# Design review: a nanobody against a DUF600 family protein

The target was a DUF600 family protein from Paracoccaceae.

Target sequence: MSEMADLIGAIVGNHKAFEGPWVTFSLVIGFDKDGDPDNSYGYLYKPDGDFEAITAGLRTVRPAMAAYLRSVYSDGPRPLKMLIQFDRTSGRFNVQFEDKDPKCWAVTPADIYGFIESLRPKFEP

Starting nanobody, numbered sequentially along the chain: QVQLVESGGGLVQAGGSLRLSCAASGFTISNRHMAWYRQAPGKEREWVAAILAFGDTTKYADSVKGRFTISRDNAKNTVYLQMNSLKPEDTAVYYCYVFASRHYWGQGTQVTVSA

All structures and outcomes described here were predicted by a model, and none was measured in an experiment.

## Design 1: Phe99 to Leu and Ala100 to Gly

In the binder's CDR3, Phe99 rested against target Tyr113, while Ala100 grazed target Asp50 and Phe51. Mutating them to Leu and Gly was predicted to be very harmful. The nanobody could no longer be placed reliably, perhaps because it had lost an aromatic ring and gained loop flexibility. The starting design remained the parent.

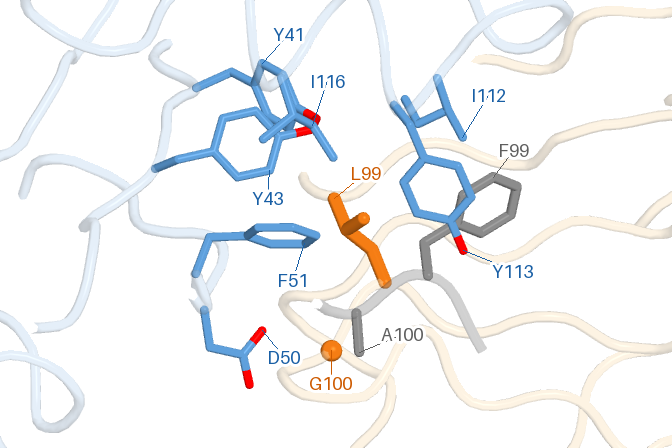
Phe99 to Leu and Ala100 to Gly near target Asp50, Phe51 and Tyr113, with old side chains gray, new ones orange and target residues blue. The close-ups each come from a single predicted structure, whose polar contacts are dashed; a bond that most other predictions lack is treated as absent in the text.

## Design 2: Ile29 to Phe

Ile29, in CDR1, had no consistent contact with the target. With Phe there, the design came out behind in the prediction. The ring made no steady contact either, so the interface did not explain the setback.

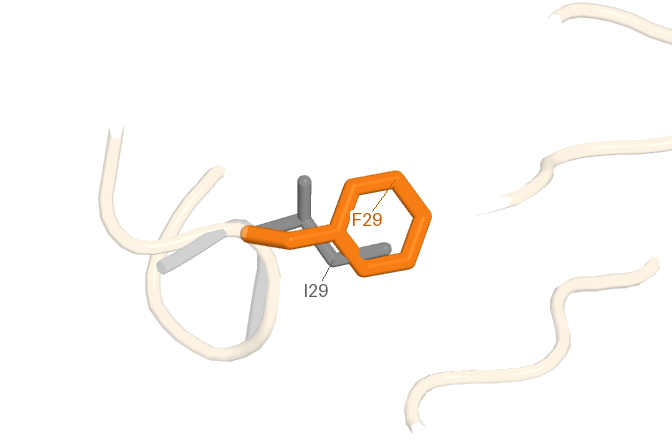
Ile29 to Phe, with no target residue near enough to draw.

## Design 3: Arg32 to Gln

Arg32 of CDR1 formed a salt bridge with target Asp50 and a hydrogen bond to the backbone of target Phe51. Gln was expected to hurt badly. No dependable complex emerged, which suggested that a shorter, neutral hydrogen-bond donor could not replace arginine's reach and charge.

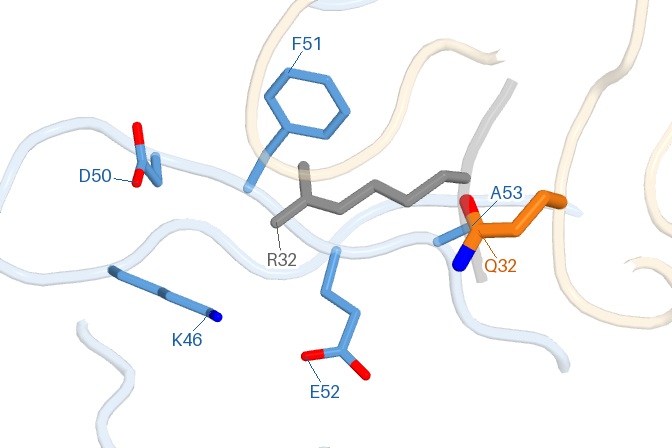
Arg32 to Gln beside target Lys46, Asp50 and Phe51.

## Design 4: Asn31 to Lys

Asn31, also in CDR1, only brushed target Glu52 and Ala53. The mutation to Lys was predicted to be helpful, and this design became the parent. Lys31 touched the same residues just as lightly, and binder Phe54 lost contact with target Val107. A loose attraction to the acidic Glu52 may have contributed, although no salt bridge appeared.

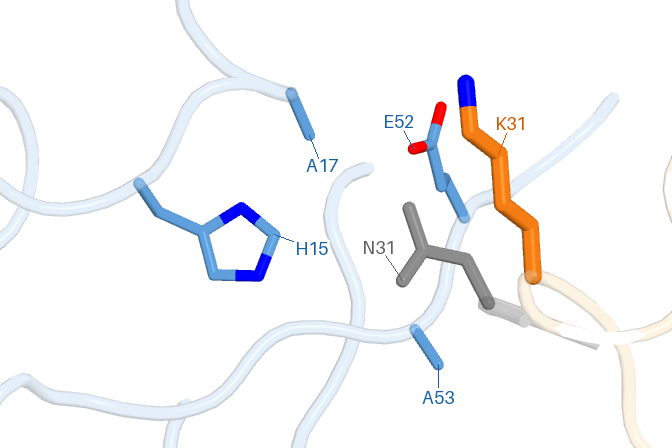
Asn31 to Lys near target Glu52 and Ala53.

## Design 5: Lys31 to Asn, Ala50 to Pro and Arg102 to Ala

Lys31 skimmed target Glu52 and Ala53, Ala50 in CDR2 just reached target Ile112, and Arg102 in CDR3 had no steady partner. Restoring Asn31 while adding Pro50 and Ala102 was predicted to strengthen binding greatly, and all three were carried forward.

Pro50 now sat against target Ile112, as did binder Leu52, while Ala102 lightly touched target Tyr113. Asn31 hydrogen-bonded to target Glu52 and paired backbone to backbone with target Ala53. Binder Phe54 regained target Val107, and binder Trp47 left target Pro109. Since Asn31 had been present at the start, the gain probably arose from Pro50, Ala102 or both, perhaps through a snugger fit around Ile112 that also seated CDR1.

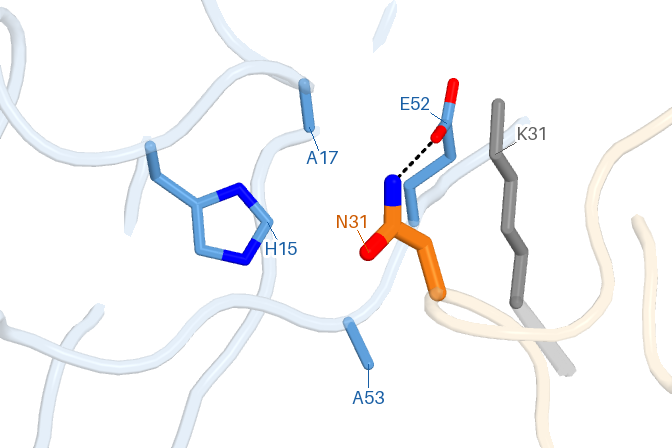
Lys31 to Asn near target Glu52 and Ala53.

## Design 6: Pro50 to Glu, Leu52 to Ile and Ser101 to Asp

Pro50 and Leu52 covered target Ile112, Leu52 also met target Val107, and Ser101 hydrogen-bonded to target Asp50 through both backbone and side chain. The triple mutant fell far behind in the prediction, with no trustworthy placement. Putting one carboxylate against a hydrophobic patch and another beside an aspartate were both plausible causes.

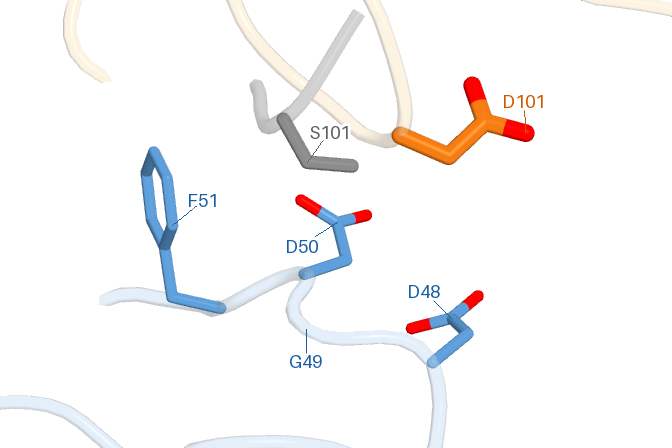
Ser101 to Asp, laid onto the parent's pose near target Asp48 and Asp50.

## Design 7: Ser101 to Asn

Ser101, the CDR3 partner of target Asp50, was next changed alone. Asn was predicted to weaken binding sharply. It kept the backbone hydrogen bond but lost the side-chain one. Binder Asn31 also stopped resting on target Glu52, while Trp47 gained target Ala110. The longer amide probably fitted poorly where a small hydroxyl had suited.

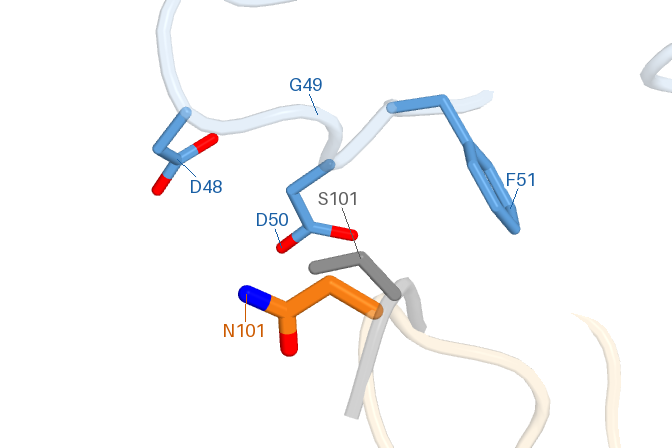
Ser101 to Asn beside target Gly49, Asp50 and Phe51.

## Design 8: His33 to Met

His33 in CDR1 hydrogen-bonded to target Tyr43 and lay against both it and target Ile112. The prediction put the Met variant far behind and left its position uncertain. Hydrophobic bulk apparently could not stand in for a flat ring bearing polar nitrogens.

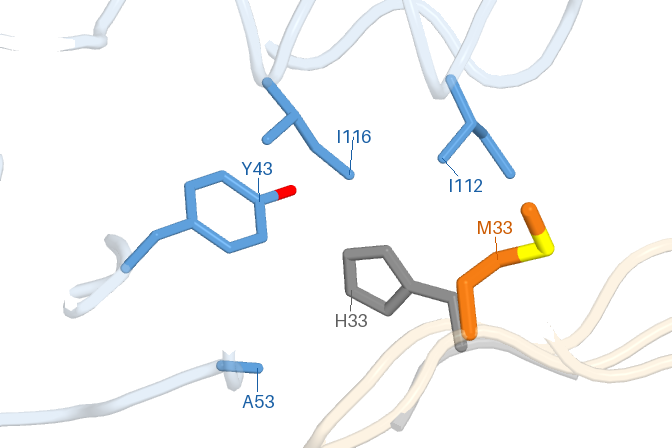
His33 to Met, overlaid on the parent's pose near target Tyr43 and Ile112.

## Design 9: Phe54 to Tyr and Phe99 to Leu

Phe54 of CDR2 nestled among target Tyr41, Gly42, Tyr43, Ala53 and Val107, and Phe99 leaned on target Ile112 and Tyr113. Together the mutations were expected to hurt severely. No clear binding mode remained. Burying a hydroxyl at 54 or removing the ring at 99 could each have been responsible.

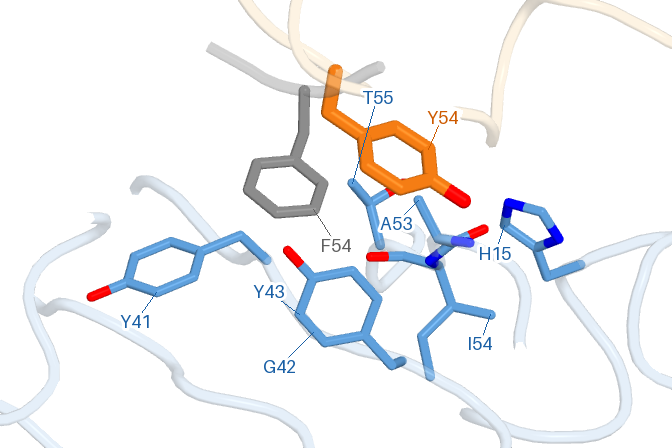
Phe54 to Tyr, placed on the parent's pose among target Tyr41, Gly42, Tyr43 and Ala53.

## Design 10: Arg32 to Gly and Pro50 to Arg

Arg32 held target Asp50 and Phe51, despite the nearby positive charge of target Lys46, and Pro50 contacted target Ile112. This pair of mutations was predicted to be very harmful. The complex became uncertain, plausibly because Gly erased the salt bridge while Arg brought bulk and charge to a nonpolar surface.

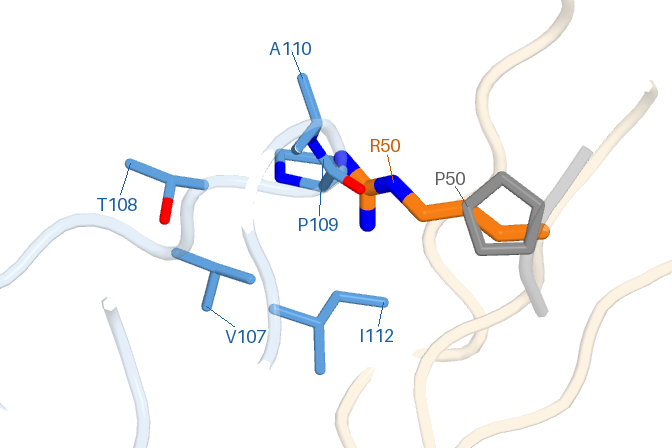
Pro50 to Arg, laid onto the parent's pose near target Val107, Pro109 and Ile112.

## Design 11: Arg32 to Tyr, Phe54 to Tyr and Ser101 to Asn

Arg32 and Ser101 both engaged target Asp50, while Phe54 lay over target Tyr41 through Tyr43. Replacing all three left the design far behind in the prediction and without a reliable orientation. Asn101 had already been costly alone, so little could be inferred about either tyrosine.

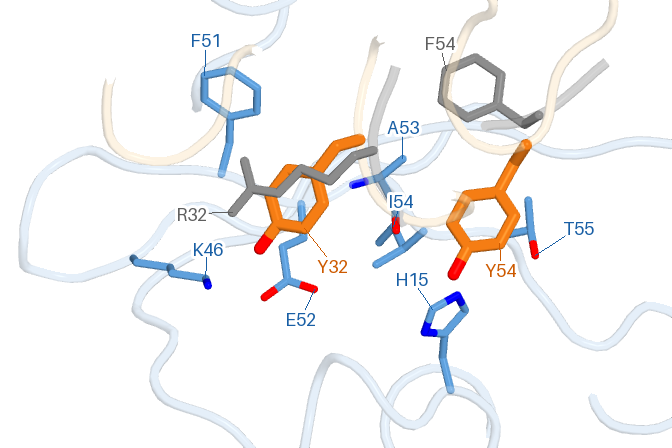
Phe54 to Tyr and Arg32 to Tyr, overlaid on the parent's pose near target Phe51, Glu52 and Ala53.

## Design 12: Arg32 to Tyr, Phe54 to Trp and Tyr97 to Pro

Arg32 supplied the bridge to target Asp50, Phe54 covered the target's strands, and Tyr97 in CDR3 touched and hydrogen-bonded to target Tyr113. Binding was predicted to weaken greatly with these mutations.

Trp54 kept the old contacts, added target Thr55 and Phe115, and hydrogen-bonded to the backbones of target Gly42 and Ile54. However, Tyr32 merely lay against target Glu52, Pro97 had no steady contact, and binder Leu52 lost target Ile112. Those losses may have outweighed anything the larger ring offered.

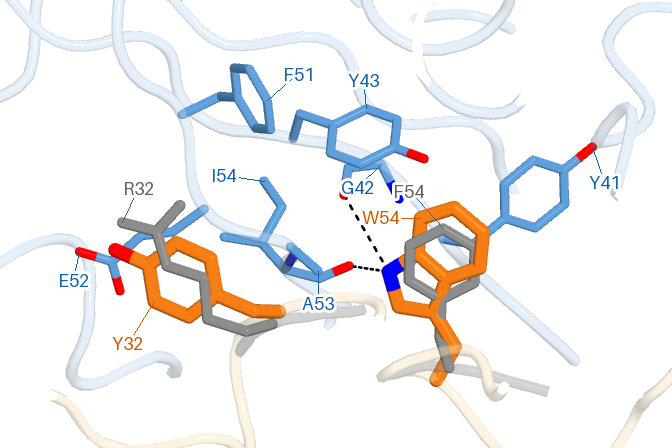
Phe54 to Trp and Arg32 to Tyr with target Gly42, Tyr43, Glu52 and Ile54.

## Design 13: Met34 to Ala and Pro50 to Ala

Met34 in CDR1 had no regular target partner, whereas Pro50 sat on target Ile112. Alanine at both positions was expected to hurt. Neither made a lasting contact, binder His33 and Leu52 lost Ile112, and Leu52 also lost target Val107. Pro50 may have organized this cluster, though shrinking Met34 could also have disturbed the nanobody's core.

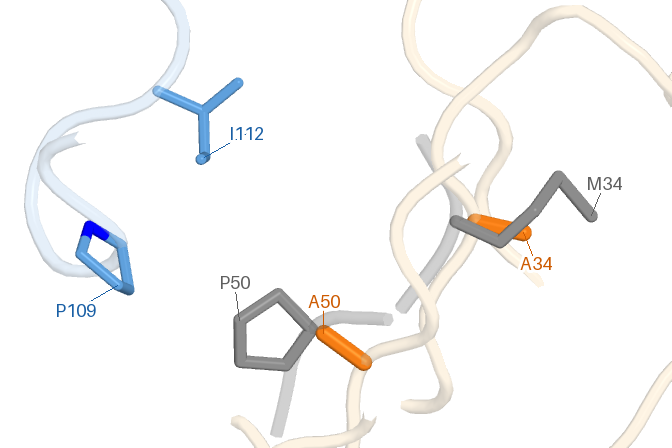
Pro50 to Ala and Met34 to Ala, with target Pro109 and Ile112.

## Design 14: Ile29 to Phe and Tyr97 to Phe

Ile29 still lacked a steady contact, and Tyr97 met target Tyr113 through packing and a hydrogen bond. The double mutant came out ahead in the prediction and replaced design 5 as the parent.

Phe97 stayed against Tyr113 without the hydrogen bond, Phe29 found no partner, and framework Trp47 gained target Ala110. Because Phe29 alone had set the starting design back, Phe97 seemed the likelier contributor, perhaps by sparing a hydroxyl from partial burial. It was never tested alone, however.

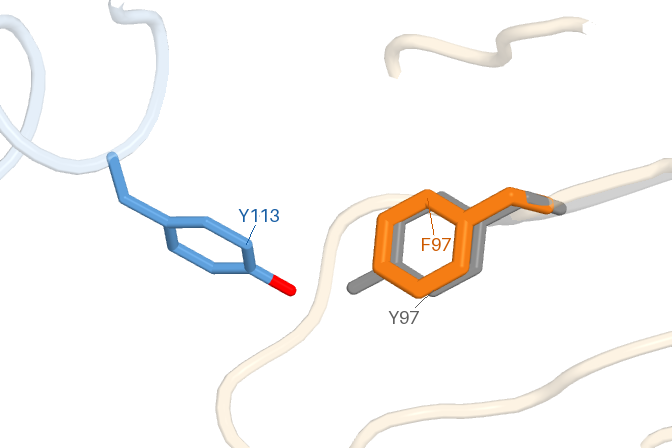
Tyr97 to Phe beside target Tyr113.

## Design 15: Phe54 to Gly, Phe97 to Tyr and Phe99 to Asn

Phe54 spanned the target's strands and its Val107, while Phe97 and Phe99 shared target Tyr113. The combination was predicted to be highly harmful, and no convincing complex formed. Tyr97 had been tolerated earlier, so stripping the rings from 54 and 99 was the more probable cause.

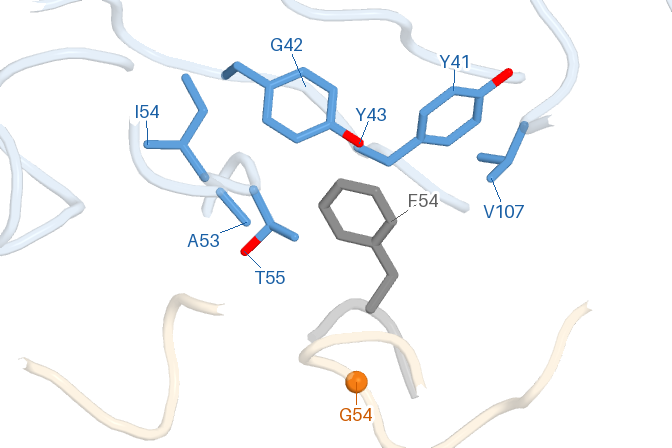
Phe54 to Gly, placed on the parent's pose near target Tyr41, Tyr43 and Val107.

## Design 16: Leu52 to Ile and Phe97 to Gly

Leu52 bridged target Val107 and Ile112, and Phe97 adjoined target Tyr113. A large loss of binding was predicted for this design, which could not be positioned with confidence. Gly removed a packing surface, and Ile, branching nearer the backbone, may have fitted less well than Leu. Their effects were not separated.

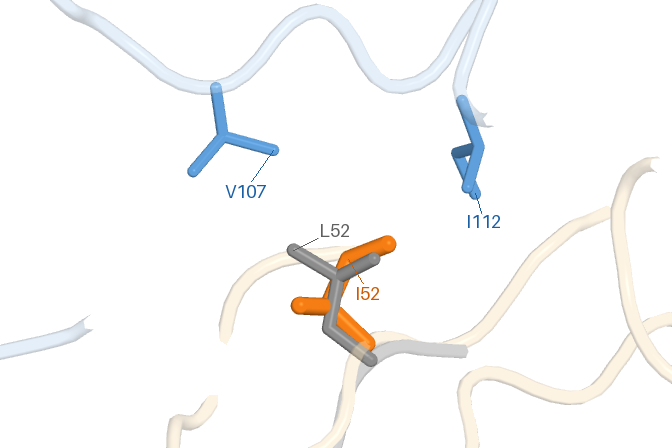
Leu52 to Ile, laid onto the parent's pose beside target Val107 and Ile112.

## Design 17: Pro50 to Ala, Phe99 to Pro and Ala100 to Leu

In the parent, Pro50 touched target Pro109 and Ile112, Phe99 met target Ile112 and Tyr113, and the Ala100 backbone hydrogen-bonded to that tyrosine. These mutations were expected to hurt a great deal.

Pro99 retained only Tyr113, while Ala50 and Leu100 made glancing contacts and the hydrogen bond disappeared. Binder Phe97 and Asn31 lost their packing against target Tyr113 and Glu52, respectively. New contacts from binder Tyr37 to target Ala110 and from Trp47 to target Pro109 suggested a shift in seating that did not compensate.

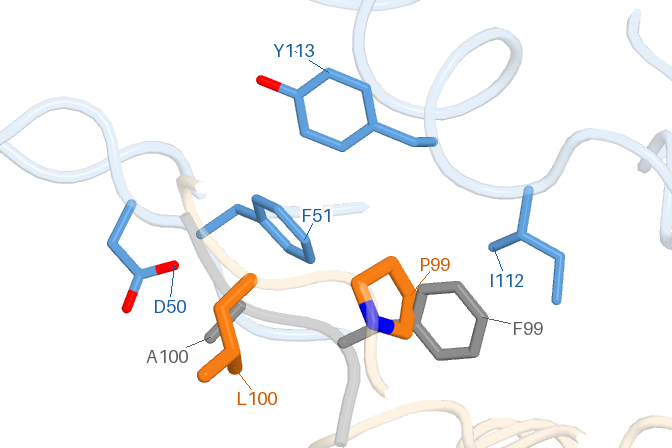
Phe99 to Pro and Ala100 to Leu near target Asp50, Phe51, Ile112 and Tyr113.

## Design 18: His103 to Tyr

His103 was another CDR3 residue lying against target Tyr113. Tyr in its place came out far behind in the prediction, with no settled binding mode. The larger ring may have overcrowded a spot already shared with binder Phe97 and Phe99.

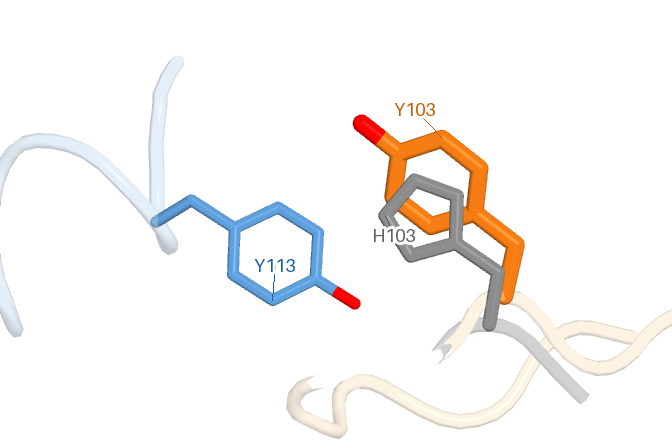
His103 to Tyr beside target Tyr113.

## Design 19: Phe99 to Leu and Ala100 to Gly

The mutations of design 1 recurred, now with Phe99 contacting target Ile112 and Tyr113 and the Ala100 backbone bonded to the latter. They were again predicted to be very harmful. Leu99 and Gly100 preserved those contacts, but binder Pro50 lost target Ile112 and His103 lost target Tyr113. A slimmer, more flexible loop may have supported the surrounding interface less well.

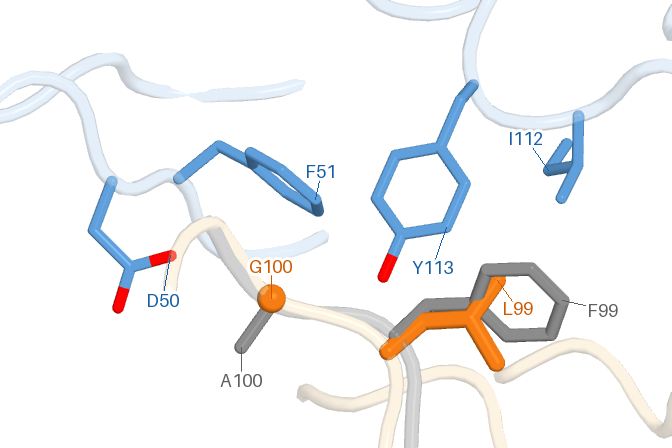
Phe99 to Leu and Ala100 to Gly with target Asp50, Phe51, Ile112 and Tyr113.

## The best design

Design 14 was the best overall, far ahead of the start in the prediction. It carried Ile29 to Phe, Ala50 to Pro, Tyr97 to Phe and Arg102 to Ala.

Final sequence: QVQLVESGGGLVQAGGSLRLSCAASGFTFSNRHMAWYRQAPGKEREWVAPILAFGDTTKYADSVKGRFTISRDNAKNTVYLQMNSLKPEDTAVYYCFVFASAHYWGQGTQVTVSA

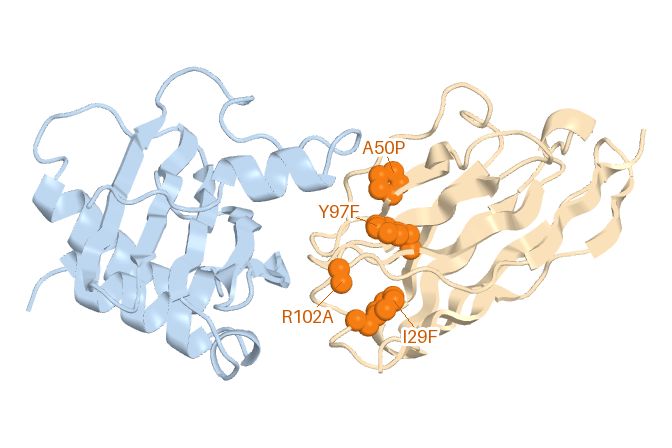
The final complex, with the target pale blue, the binder pale orange and side chains that differ from the start as orange spheres.

## What this target wanted from a binder

Along the target's strands, the predictions favored specific polar partners: positive Arg32 and small Ser101 at target Asp50, and the hydrogen-bonding ring of His33 at target Tyr43. Single mutations supported each of these. Binder Asn31 bonded to target Glu52 and Ala53, though Lys had done better on the starting design. Phe54 provided broad aromatic cover, but was only ever changed alongside other residues.

From target Val107 to Tyr113, the predictions favored close, mostly nonpolar packing. Binder Pro50 and Leu52 fitted around Ile112, while the rings of Phe97, Phe99 and His103 and the backbone of Ala100 gathered around Tyr113. A hydroxyl at 97 was dispensable.

The predictions argued against Gln at binder position 32, Met at 33 and enlargement at 101 or 103. Less directly, they disfavored charge at 50 and the loss of rings at 54, 97 or 99. Extra contacts in one place did not rescue designs that gave up these interactions elsewhere.